Antibody Fv mutants against the PhiH1 repressor-like protein

Target, PhiH1 repressor-like protein: MRKPGDWMQNPTDERILEVLNTGLELGPSTIARNIDRHRTGVSRRLSVLTDYGLAKQVDDGYYAITDLGEQYLEGELDASELDESANGH
Starting antibody, heavy chain (HC) and light chain (LC) variable domains: VH: EVQLVESGGGLVQPGGSLRLSCAASGFTFNDYTMHWVRQAPGKGLEWVGWIFARVNFRDYADSVKGRFTISADTSKNTAYLQMNSLRAEDTAVYYCARSHRGFNYWGQGTLVTVSS VL: DIQMTQSPSSLSASVGDRVTITCRASQDVRYFLAWYQQKPGKAPKLLIYSASNLQSGVPSRFSGSGSGTDFTLTISSLQPEDFATYYCQQRRKRLWTFGQGTKVEIK

Here is the predicted structure of the unmutated complex.
Amino acid sequence: MRKPGDWMQNPTDERILEVLNTGLELGPSTIARNIDRHRTGVSRRLSVLTDYGLAKQVDDGYYAITDLGEQYLEGELDASELDESANGH
Amino acid sequence: EVQLVESGGGLVQPGGSLRLSCAASGFTFNDYTMHWVRQAPGKGLEWVGWIFARVNFRDYADSVKGRFTISADTSKNTAYLQMNSLRAEDTAVYYCARSHRGFNYWGQGTLVTVSS
Amino acid sequence: DIQMTQSPSSLSASVGDRVTITCRASQDVRYFLAWYQQKPGKAPKLLIYSASNLQSGVPSRFSGSGSGTDFTLTISSLQPEDFATYYCQQRRKRLWTFGQGTKVEIK
């Protein structure tokens, strides 16, 4: 059972992570199309997911899932225990 | 070019302490999960613990929990493994590894020998 | 904990042989399985991730297959530089358990 944090906005955040869990590095437009969401909203959630360490930016405009994100999807991580990135706002 | 360099290994008596370092270069340390993996002489690989410094997350194998602490100094792009209350069974080569779809980069390892 | 059991523990083969190493998980790990090669005195090197995906820079003679609990690493034509120990690793559960290793010796 997944253990989301209060900072998450599900189902959108989980759908983003699930698309990235295919192993592809994807941009917000491609992700948005695949989860039936607006690109702008997906871009904002990718930034938040990156700040909490479930996703990472691998090139300008491209994202991948992290090991932490994979553990979340498998129910091995309590996302409520994550801190926002030390350098992020 | 991605590089990981472990240091700080050596000979220590049971009950002693030792701190290992993993200096990273060629990538931003905060963007990756960093793992410690050990290998006792003539034995297989054993995961020890990990840190994701960006979000201050750490976890440990049960065999070392309470004795080992992983930390990071992001300004030095370096992770640390603080080993306390060392036992003979902690004798191993200790590797640090960066993870992205598996442990895709490894350091050369540093040997820790716990012996009286 | 998920235990990973490799077979065989060691094998001897000739250059050009097809080599097959198996890995069995004690629980379903889906496709979260990696294979590593380790030469004496060196750190491990990632060969295969997600059960079947070849890591960049790894020769195409290496391949991985399987899902769930049963996995196979295959070397289609063994080369002298493939003399090493091979490890599987499950990556579904947090301990990231390794198999005990398979030593491949060249006759």

Every structure described here is a computed model, and every effect on binding is a prediction drawn from such models, not a measurement.

1. The first mutant carried LC Arg91His, in CDR-L3. In the starting antibody, Arg91 formed salt bridges with target Asp67 and Glu70. Predicted affinity was higher with histidine, and the mutant became the incumbent. His91 made a backbone hydrogen bond to target Gln71 in place of the two salt bridges. On the heavy chain, Asp31 now packed against target Lys56, Arg54 gained a hydrogen bond to Ser85, and Arg101 exchanged its contacts with Gly23 for a hydrogen bond to the backbone of Asn21. These contacts do not clearly explain the gain, since two charge pairs were given up for it.

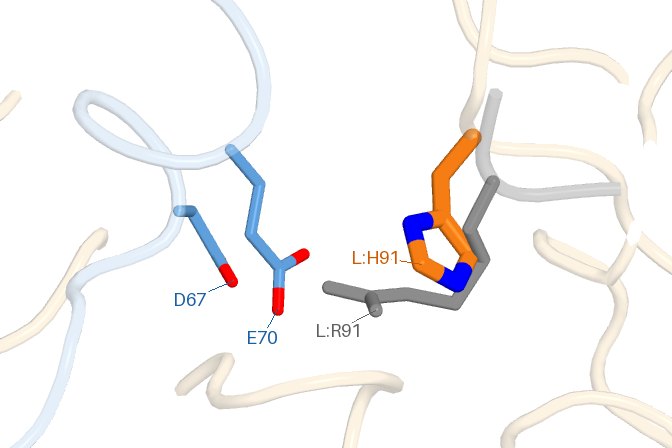
LC Arg91His with target Asp67 and Glu70; the old side chain is gray, the new one orange and the target's residues blue. Each close-up shows one of several predicted models, with close polar atoms joined by dashes; the text goes by what most predictions agree on, which may be fewer bonds.

2. The next mutation was HC Phe52Thr, in CDR-H2. Phe52 lay against target Gly53, Thr66 and Leu68. The mutant's predicted affinity was lower, so the incumbent stayed. Thr52 kept only the contact with Leu68. HC His35 and HC Trp50 both picked up contacts with Asp67, and HC His100 a hydrogen bond to Glu25, while HC Thr33 lost its hydrogen bond to Asp67. The likely reason is size: threonine is too small to cover the surface that the phenylalanine ring had covered.

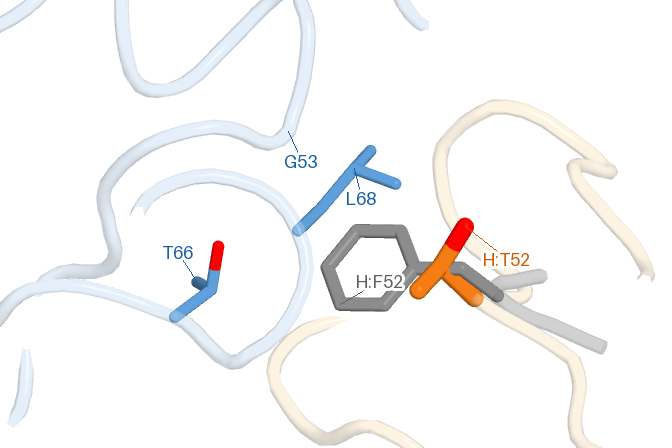
HC Phe52Thr with target Gly53, Thr66 and Leu68.

3. LC Arg30Asp changed a residue in CDR-L1. Arg30 paired with target Glu74 in a salt bridge. The mutation was expected to reduce affinity by a large margin, and it was dropped. The model did not settle on a trustworthy placement for this mutant, so no new contacts can be read from it. Charge offers a probable explanation, because aspartate would set a negative group where a positive one had faced a glutamate.

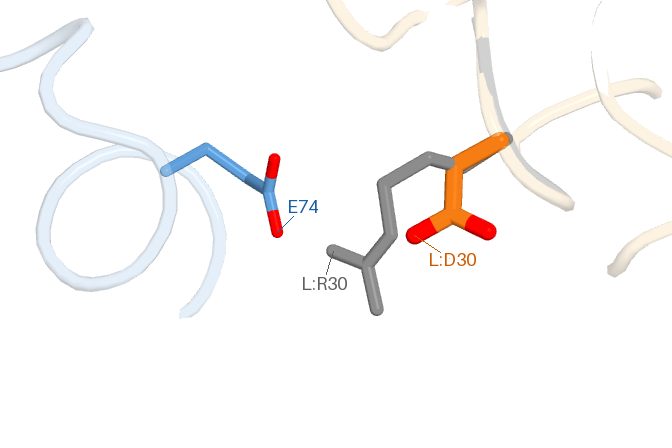
LC Arg30Asp with target Glu74.

4. The same position was then changed to methionine, LC Arg30Met, again replacing the arginine that paired with target Glu74. Predicted affinity fell, though less severely than with aspartate, and the incumbent was kept. Met30 made only marginal contact with Glu74. Some heavy-chain contacts were also rearranged: Asp31 left Lys56 and Arg54 lost its hydrogen bond to Ser85, while Val55 gained packing on Asp83. Methionine is long but uncharged, so it probably could not replace the attraction between arginine and glutamate.

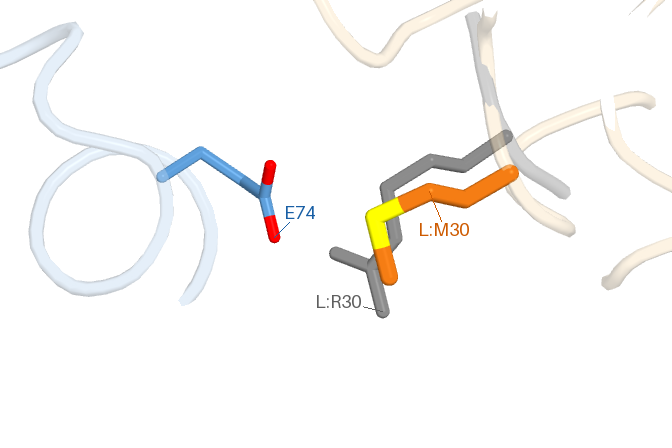
LC Arg30Met with target Glu74.

5. HC Val55Phe put a large aromatic ring in CDR-H2, where Val55 had packed against target Tyr52. Affinity was predicted to be far lower, and the incumbent was unchanged. No dependable pose emerged for the mutant, so its contacts are unknown. The extra bulk of phenylalanine may not have been accommodated at this point in the interface, but the model cannot show that directly.

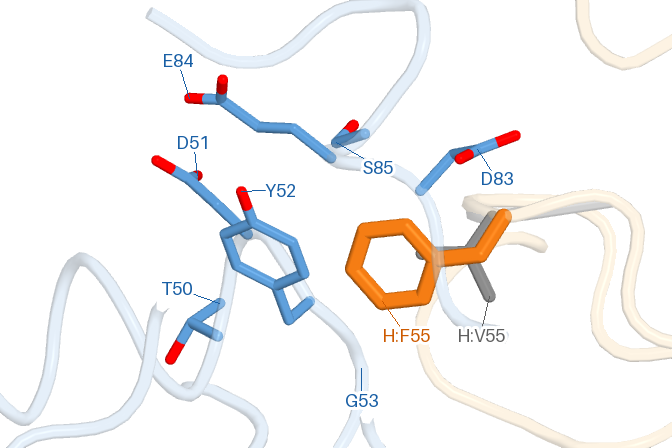
HC Val55Phe, laid onto the earlier design's pose, with target Thr50, Asp51, Tyr52, Gly53, Asp83, Glu84 and Ser85.

6. HC Tyr32Phe, in CDR-H1, removed a single hydroxyl group. Tyr32 had packed against target Lys56. The mutation was expected to reduce affinity, and the incumbent remained in place. Phe32 hardly met Lys56 at all. HC Asp31 also came away from that lysine, and HC Arg54 lost its side-chain contacts with Thr50 and Ser85, while HC Arg101 regained a hydrogen bond to the backbone of Gly23. The lost hydroxyl may have made this side chain a poorer neighbor for a charged lysine.

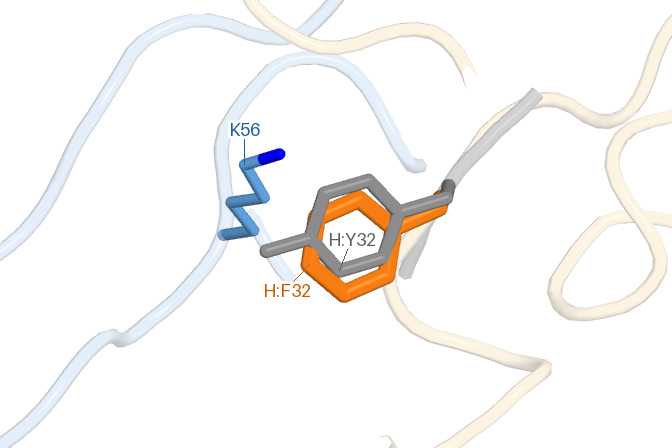
HC Tyr32Phe with target Lys56.

7. Attention moved to CDR-H2 with HC Arg54His. Arg54 packed on target Thr50 and Ser85, hydrogen-bonded to Ser85, and shared a backbone-to-backbone hydrogen bond with Ala86. With histidine, predicted affinity fell, and the mutant was set aside. The backbone bond to Ala86 survived, and His54 made a hydrogen bond to the backbone of Thr50, but the contacts with Ser85 were gone. Histidine is shorter than arginine and usually carries less positive charge, which could account for the loss.

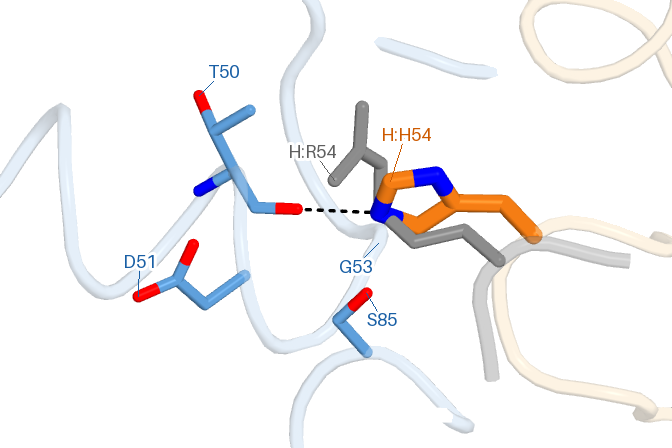
HC Arg54His with target Thr50, Asp51, Gly53 and Ser85.

8. HC Arg54Ile tested a greasy side chain at the same place, giving up the same arginine contacts with Thr50, Ser85 and Ala86. This mutant too had lower predicted affinity, and the incumbent held. Ile54 packed on Ser85 and Asn87 but made no hydrogen bonds. Elsewhere on the heavy chain, Asp31 lost Lys56, Thr33 lost its packing on Asp67, and Phe52 lost Thr66. An uncharged, nonpolar side chain probably suits these polar neighbors less well than arginine does.

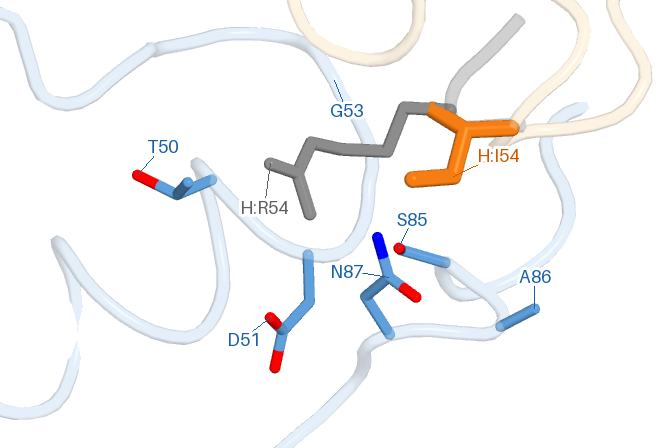
HC Arg54Ile with target Thr50, Asp51, Gly53, Ser85, Ala86 and Asn87.

9. HC Thr33Asp introduced a negative charge in CDR-H1. Thr33 had hydrogen-bonded to target Asp67 and packed against it, so the mutation brought one acid up to another. Predicted affinity rose, and this mutant became the new incumbent, carrying both LC His91 and HC Asp33. The Asp33 side chain formed hydrogen bonds to the backbone of Asp67 and Leu68 and packed on Thr66 and Asp67. HC His35 gained a hydrogen bond to Asp67, and HC Trp50 gained packing on Asp67 and Gln71. Contacts made by HC Asp31 and HC Arg54 were lost. The new hydrogen bonds probably outweighed the cost of placing two like charges close together.

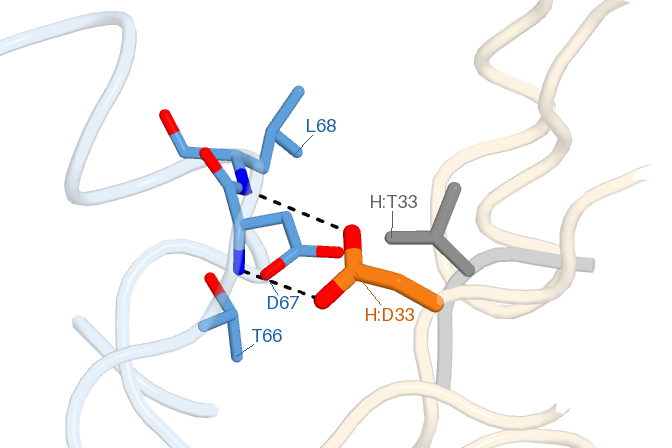
HC Thr33Asp with target Thr66, Asp67 and Leu68.

10. LC Tyr31His altered CDR-L1, where Tyr31 made a hydrogen bond to target Asn21. Predicted affinity was essentially unchanged, and the incumbent was retained. His31 had little more than a glancing contact with Asn21. The hydrogen bond from Tyr31 therefore seems to have contributed little to the prediction.

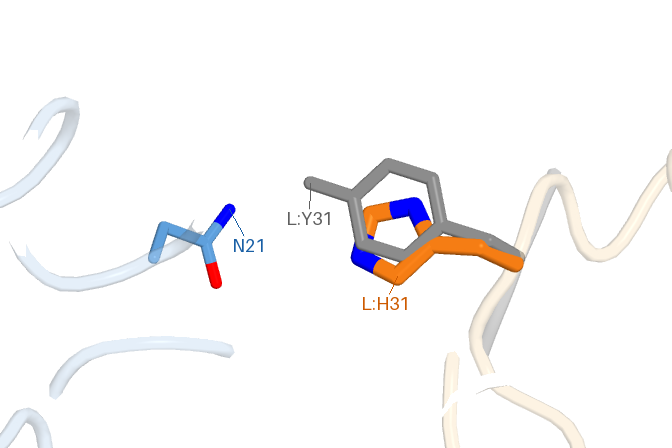
LC Tyr31His with target Asn21.

11. HC Tyr32Asp returned to the tyrosine that packed on target Lys56, this time offering the lysine an opposite charge. Predicted affinity was nevertheless lower, and the mutant was not kept. Asp32 did form a salt bridge with Lys56, while HC Arg98 now sat near the same lysine with a like charge. One reading is that the salt bridge did not make up for the loss of the broad tyrosine side chain.

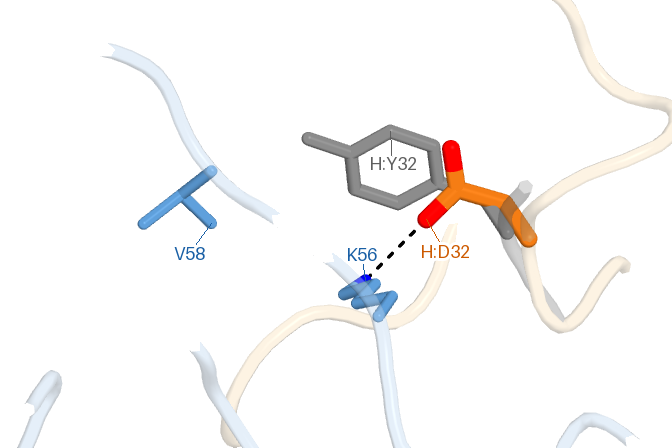
HC Tyr32Asp with target Lys56 and Val58.

12. LC Phe32Val trimmed an aromatic residue in CDR-L1 that packed against target Glu70 and Glu74. The mutation left predicted affinity about where it was, and the incumbent stayed. Val32 scarcely reached either glutamate. A phenylalanine ring resting on two charged residues may gain little there, so losing it would cost little.

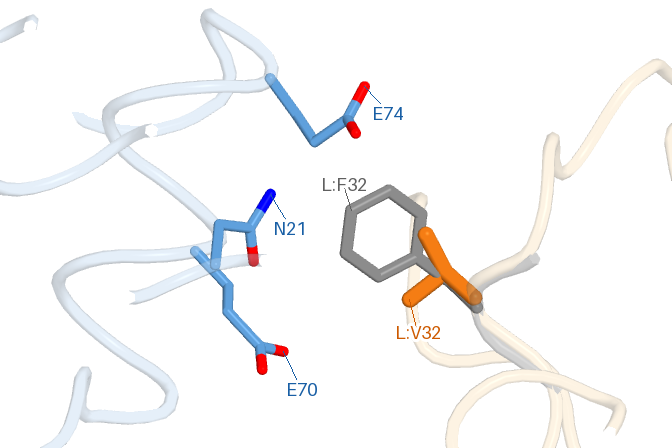
LC Phe32Val with target Asn21, Glu70 and Glu74.

13. LC Arg92Phe, in CDR-L3, replaced an arginine that packed on target Glu74, formed a salt bridge with it, and made a backbone hydrogen bond to Gln71. Affinity was predicted to drop sharply, and the incumbent was untouched. Phe92 kept both the backbone bond and the packing on Glu74; of the listed contacts, only the salt bridge disappeared. The loss of that charge pairing is thus the most likely cause.

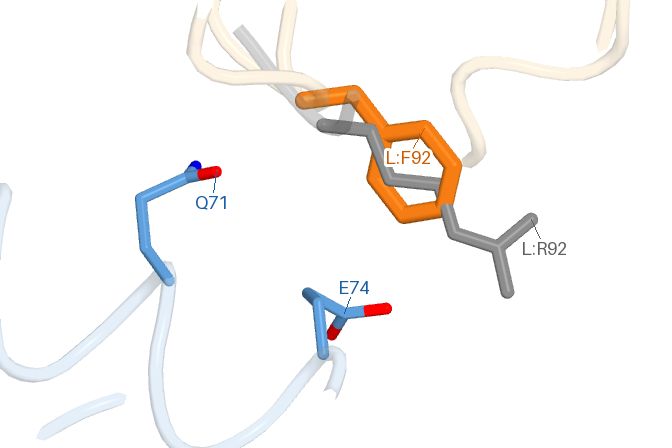
LC Arg92Phe with target Gln71 and Glu74.

14. LC Phe32Ser took the position facing Glu70 and Glu74 down to a small polar side chain. Once more, predicted affinity hardly moved, and the incumbent was kept. Ser32 had no lasting contact with the target. LC Tyr49 gained a hydrogen bond to Glu70, while LC His91 lost its own bond to that residue. As with valine, the packing of Phe32 appears to matter little.

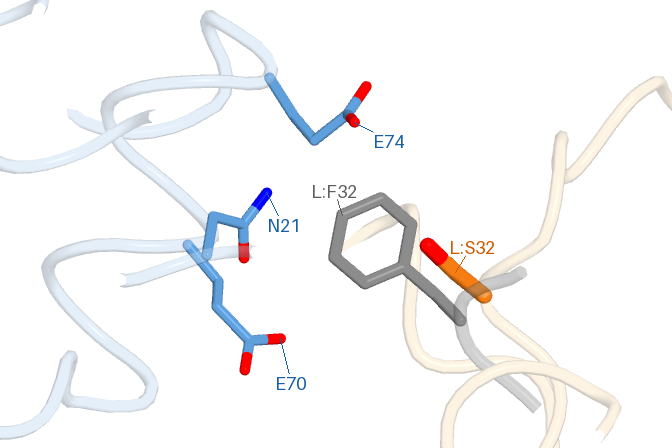
LC Phe32Ser with target Asn21, Glu70 and Glu74.

15. LC His91Arg restored the starting antibody's residue, now alongside HC Asp33. His91 had made a hydrogen bond to target Glu70 and a backbone hydrogen bond to Gln71. The mutation was expected to enhance affinity, and the mutant became the incumbent. Arg91 formed a salt bridge with Asp67, while LC Phe32 lost its packing on Glu70 and Glu74. The preference at this position had reversed since the first mutant. Perhaps a positive charge is worth more once HC Asp33 has added a negative one beside Asp67, though no mutant tested this directly.

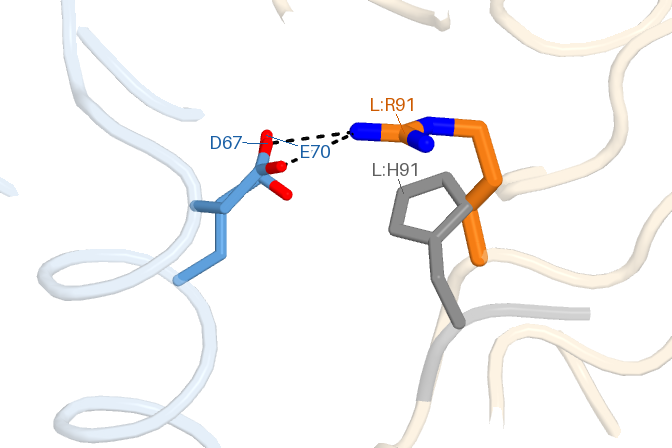
LC His91Arg with target Asp67 and Glu70.

16. HC Ser99Thr added one methyl group in CDR-H3. Ser99 made a backbone hydrogen bond to target Lys56 and a hydrogen bond to Asp67. The mutant's predicted affinity was lower, and the incumbent remained. Thr99 preserved both bonds and also packed on Asp67, yet the neighboring HC His100 lost its contacts with Lys56, and HC Arg101 its packing on Gly23. The added bulk may have disturbed the rest of the loop.

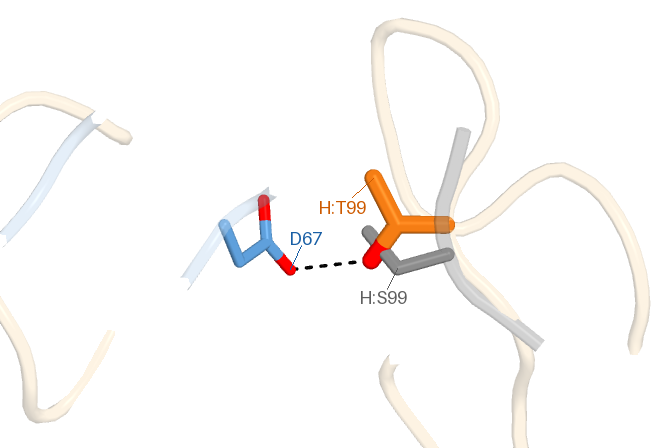
HC Ser99Thr with target Asp67.

17. HC Arg54Lys kept the positive charge at position 54. In this incumbent, Arg54 packed on target Asp51 and Asn87, formed a salt bridge with Asp51, and shared a backbone-to-backbone hydrogen bond with Asn87. Predicted affinity was about the same, and the incumbent was not replaced. Lys54 instead hydrogen-bonded to the backbone of Thr50 and packed on Ser85, while HC Val55 and HC Asn56 gained contacts with Asp83. Keeping a long, positively charged side chain may be why lysine was tolerated where histidine and isoleucine were not.

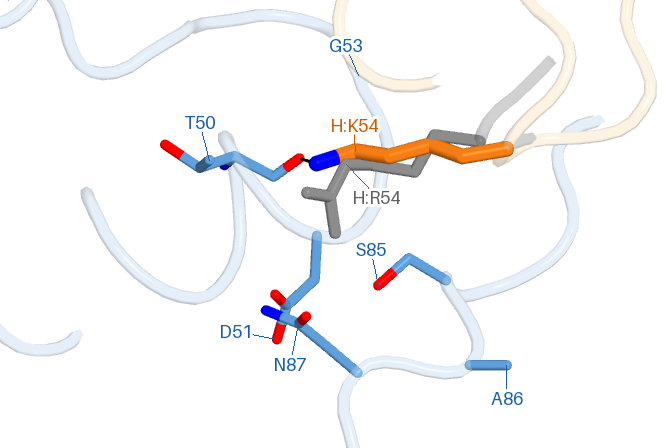
HC Arg54Lys with target Thr50, Asp51, Gly53, Ser85, Ala86 and Asn87.

The best design was therefore the mutant from paragraph 15. With LC Arg91 restored, it differs from the starting antibody only by HC Thr33Asp, and its predicted affinity is far higher than the start's.

Final antibody, HC and LC variable domains: VH: EVQLVESGGGLVQPGGSLRLSCAASGFTFNDYDMHWVRQAPGKGLEWVGWIFARVNFRDYADSVKGRFTISADTSKNTAYLQMNSLRAEDTAVYYCARSHRGFNYWGQGTLVTVSS VL: DIQMTQSPSSLSASVGDRVTITCRASQDVRYFLAWYQQKPGKAPKLLIYSASNLQSGVPSRFSGSGSGTDFTLTISSLQPEDFATYYCQQRRKRLWTFGQGTKVEIK

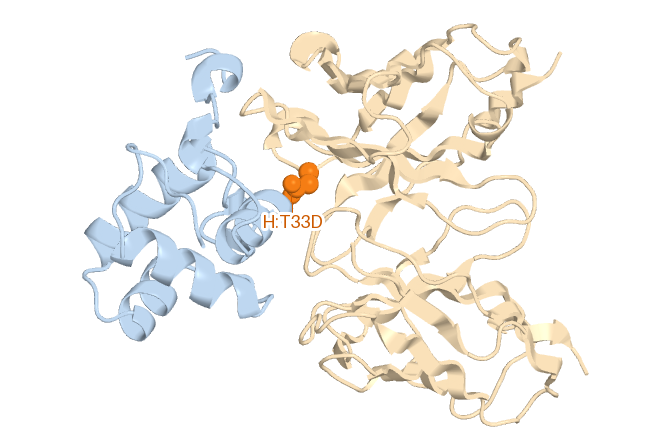
The whole final complex, with the target pale blue, the binder pale orange, and the side chains that differ from the start shown as orange spheres.

What this target seems to want is a binder with positive charge on its light chain. The target presents an acidic stretch that includes Asp67, Glu70, Glu74 and Glu76, and the predictions favor arginine at LC 30 and LC 92, both paired with Glu74. Losing the charge at either position lowered predicted affinity, and reversing it at LC 30 was worse still. LC Lys93 pairs with Glu76 in the final model, but it was never varied. At LC 91 the choice depends on context: histidine was preferred beside HC Thr33, arginine beside HC Asp33.

The heavy chain supplies shape and hydrogen bonds. Aspartate at HC 33 was favored because, it seems, it can bond to the backbone at Asp67 and Leu68; an acid near other target acids would be a poor general rule. HC 52 calls for a broad aromatic side chain over Gly53, Thr66 and Leu68, and HC 32 for tyrosine against Lys56. HC 54 favors a long, positive side chain, with arginine and lysine predicted to be about equal. Serine was preferred over threonine at HC 99, and valine over phenylalanine at HC 55, so added bulk at those two positions is best avoided.

LC 31 and LC 32 look tolerant, which makes them reasonable places to change for other purposes. A final caution concerns reading contacts one at a time. HC Tyr32Asp gained a salt bridge and was still predicted to bind less well, while the packing of HC Asp31 on Lys56 vanished in improved and weakened mutants alike. The predictions favor judging the interface as a whole over counting any single new contact as a gain.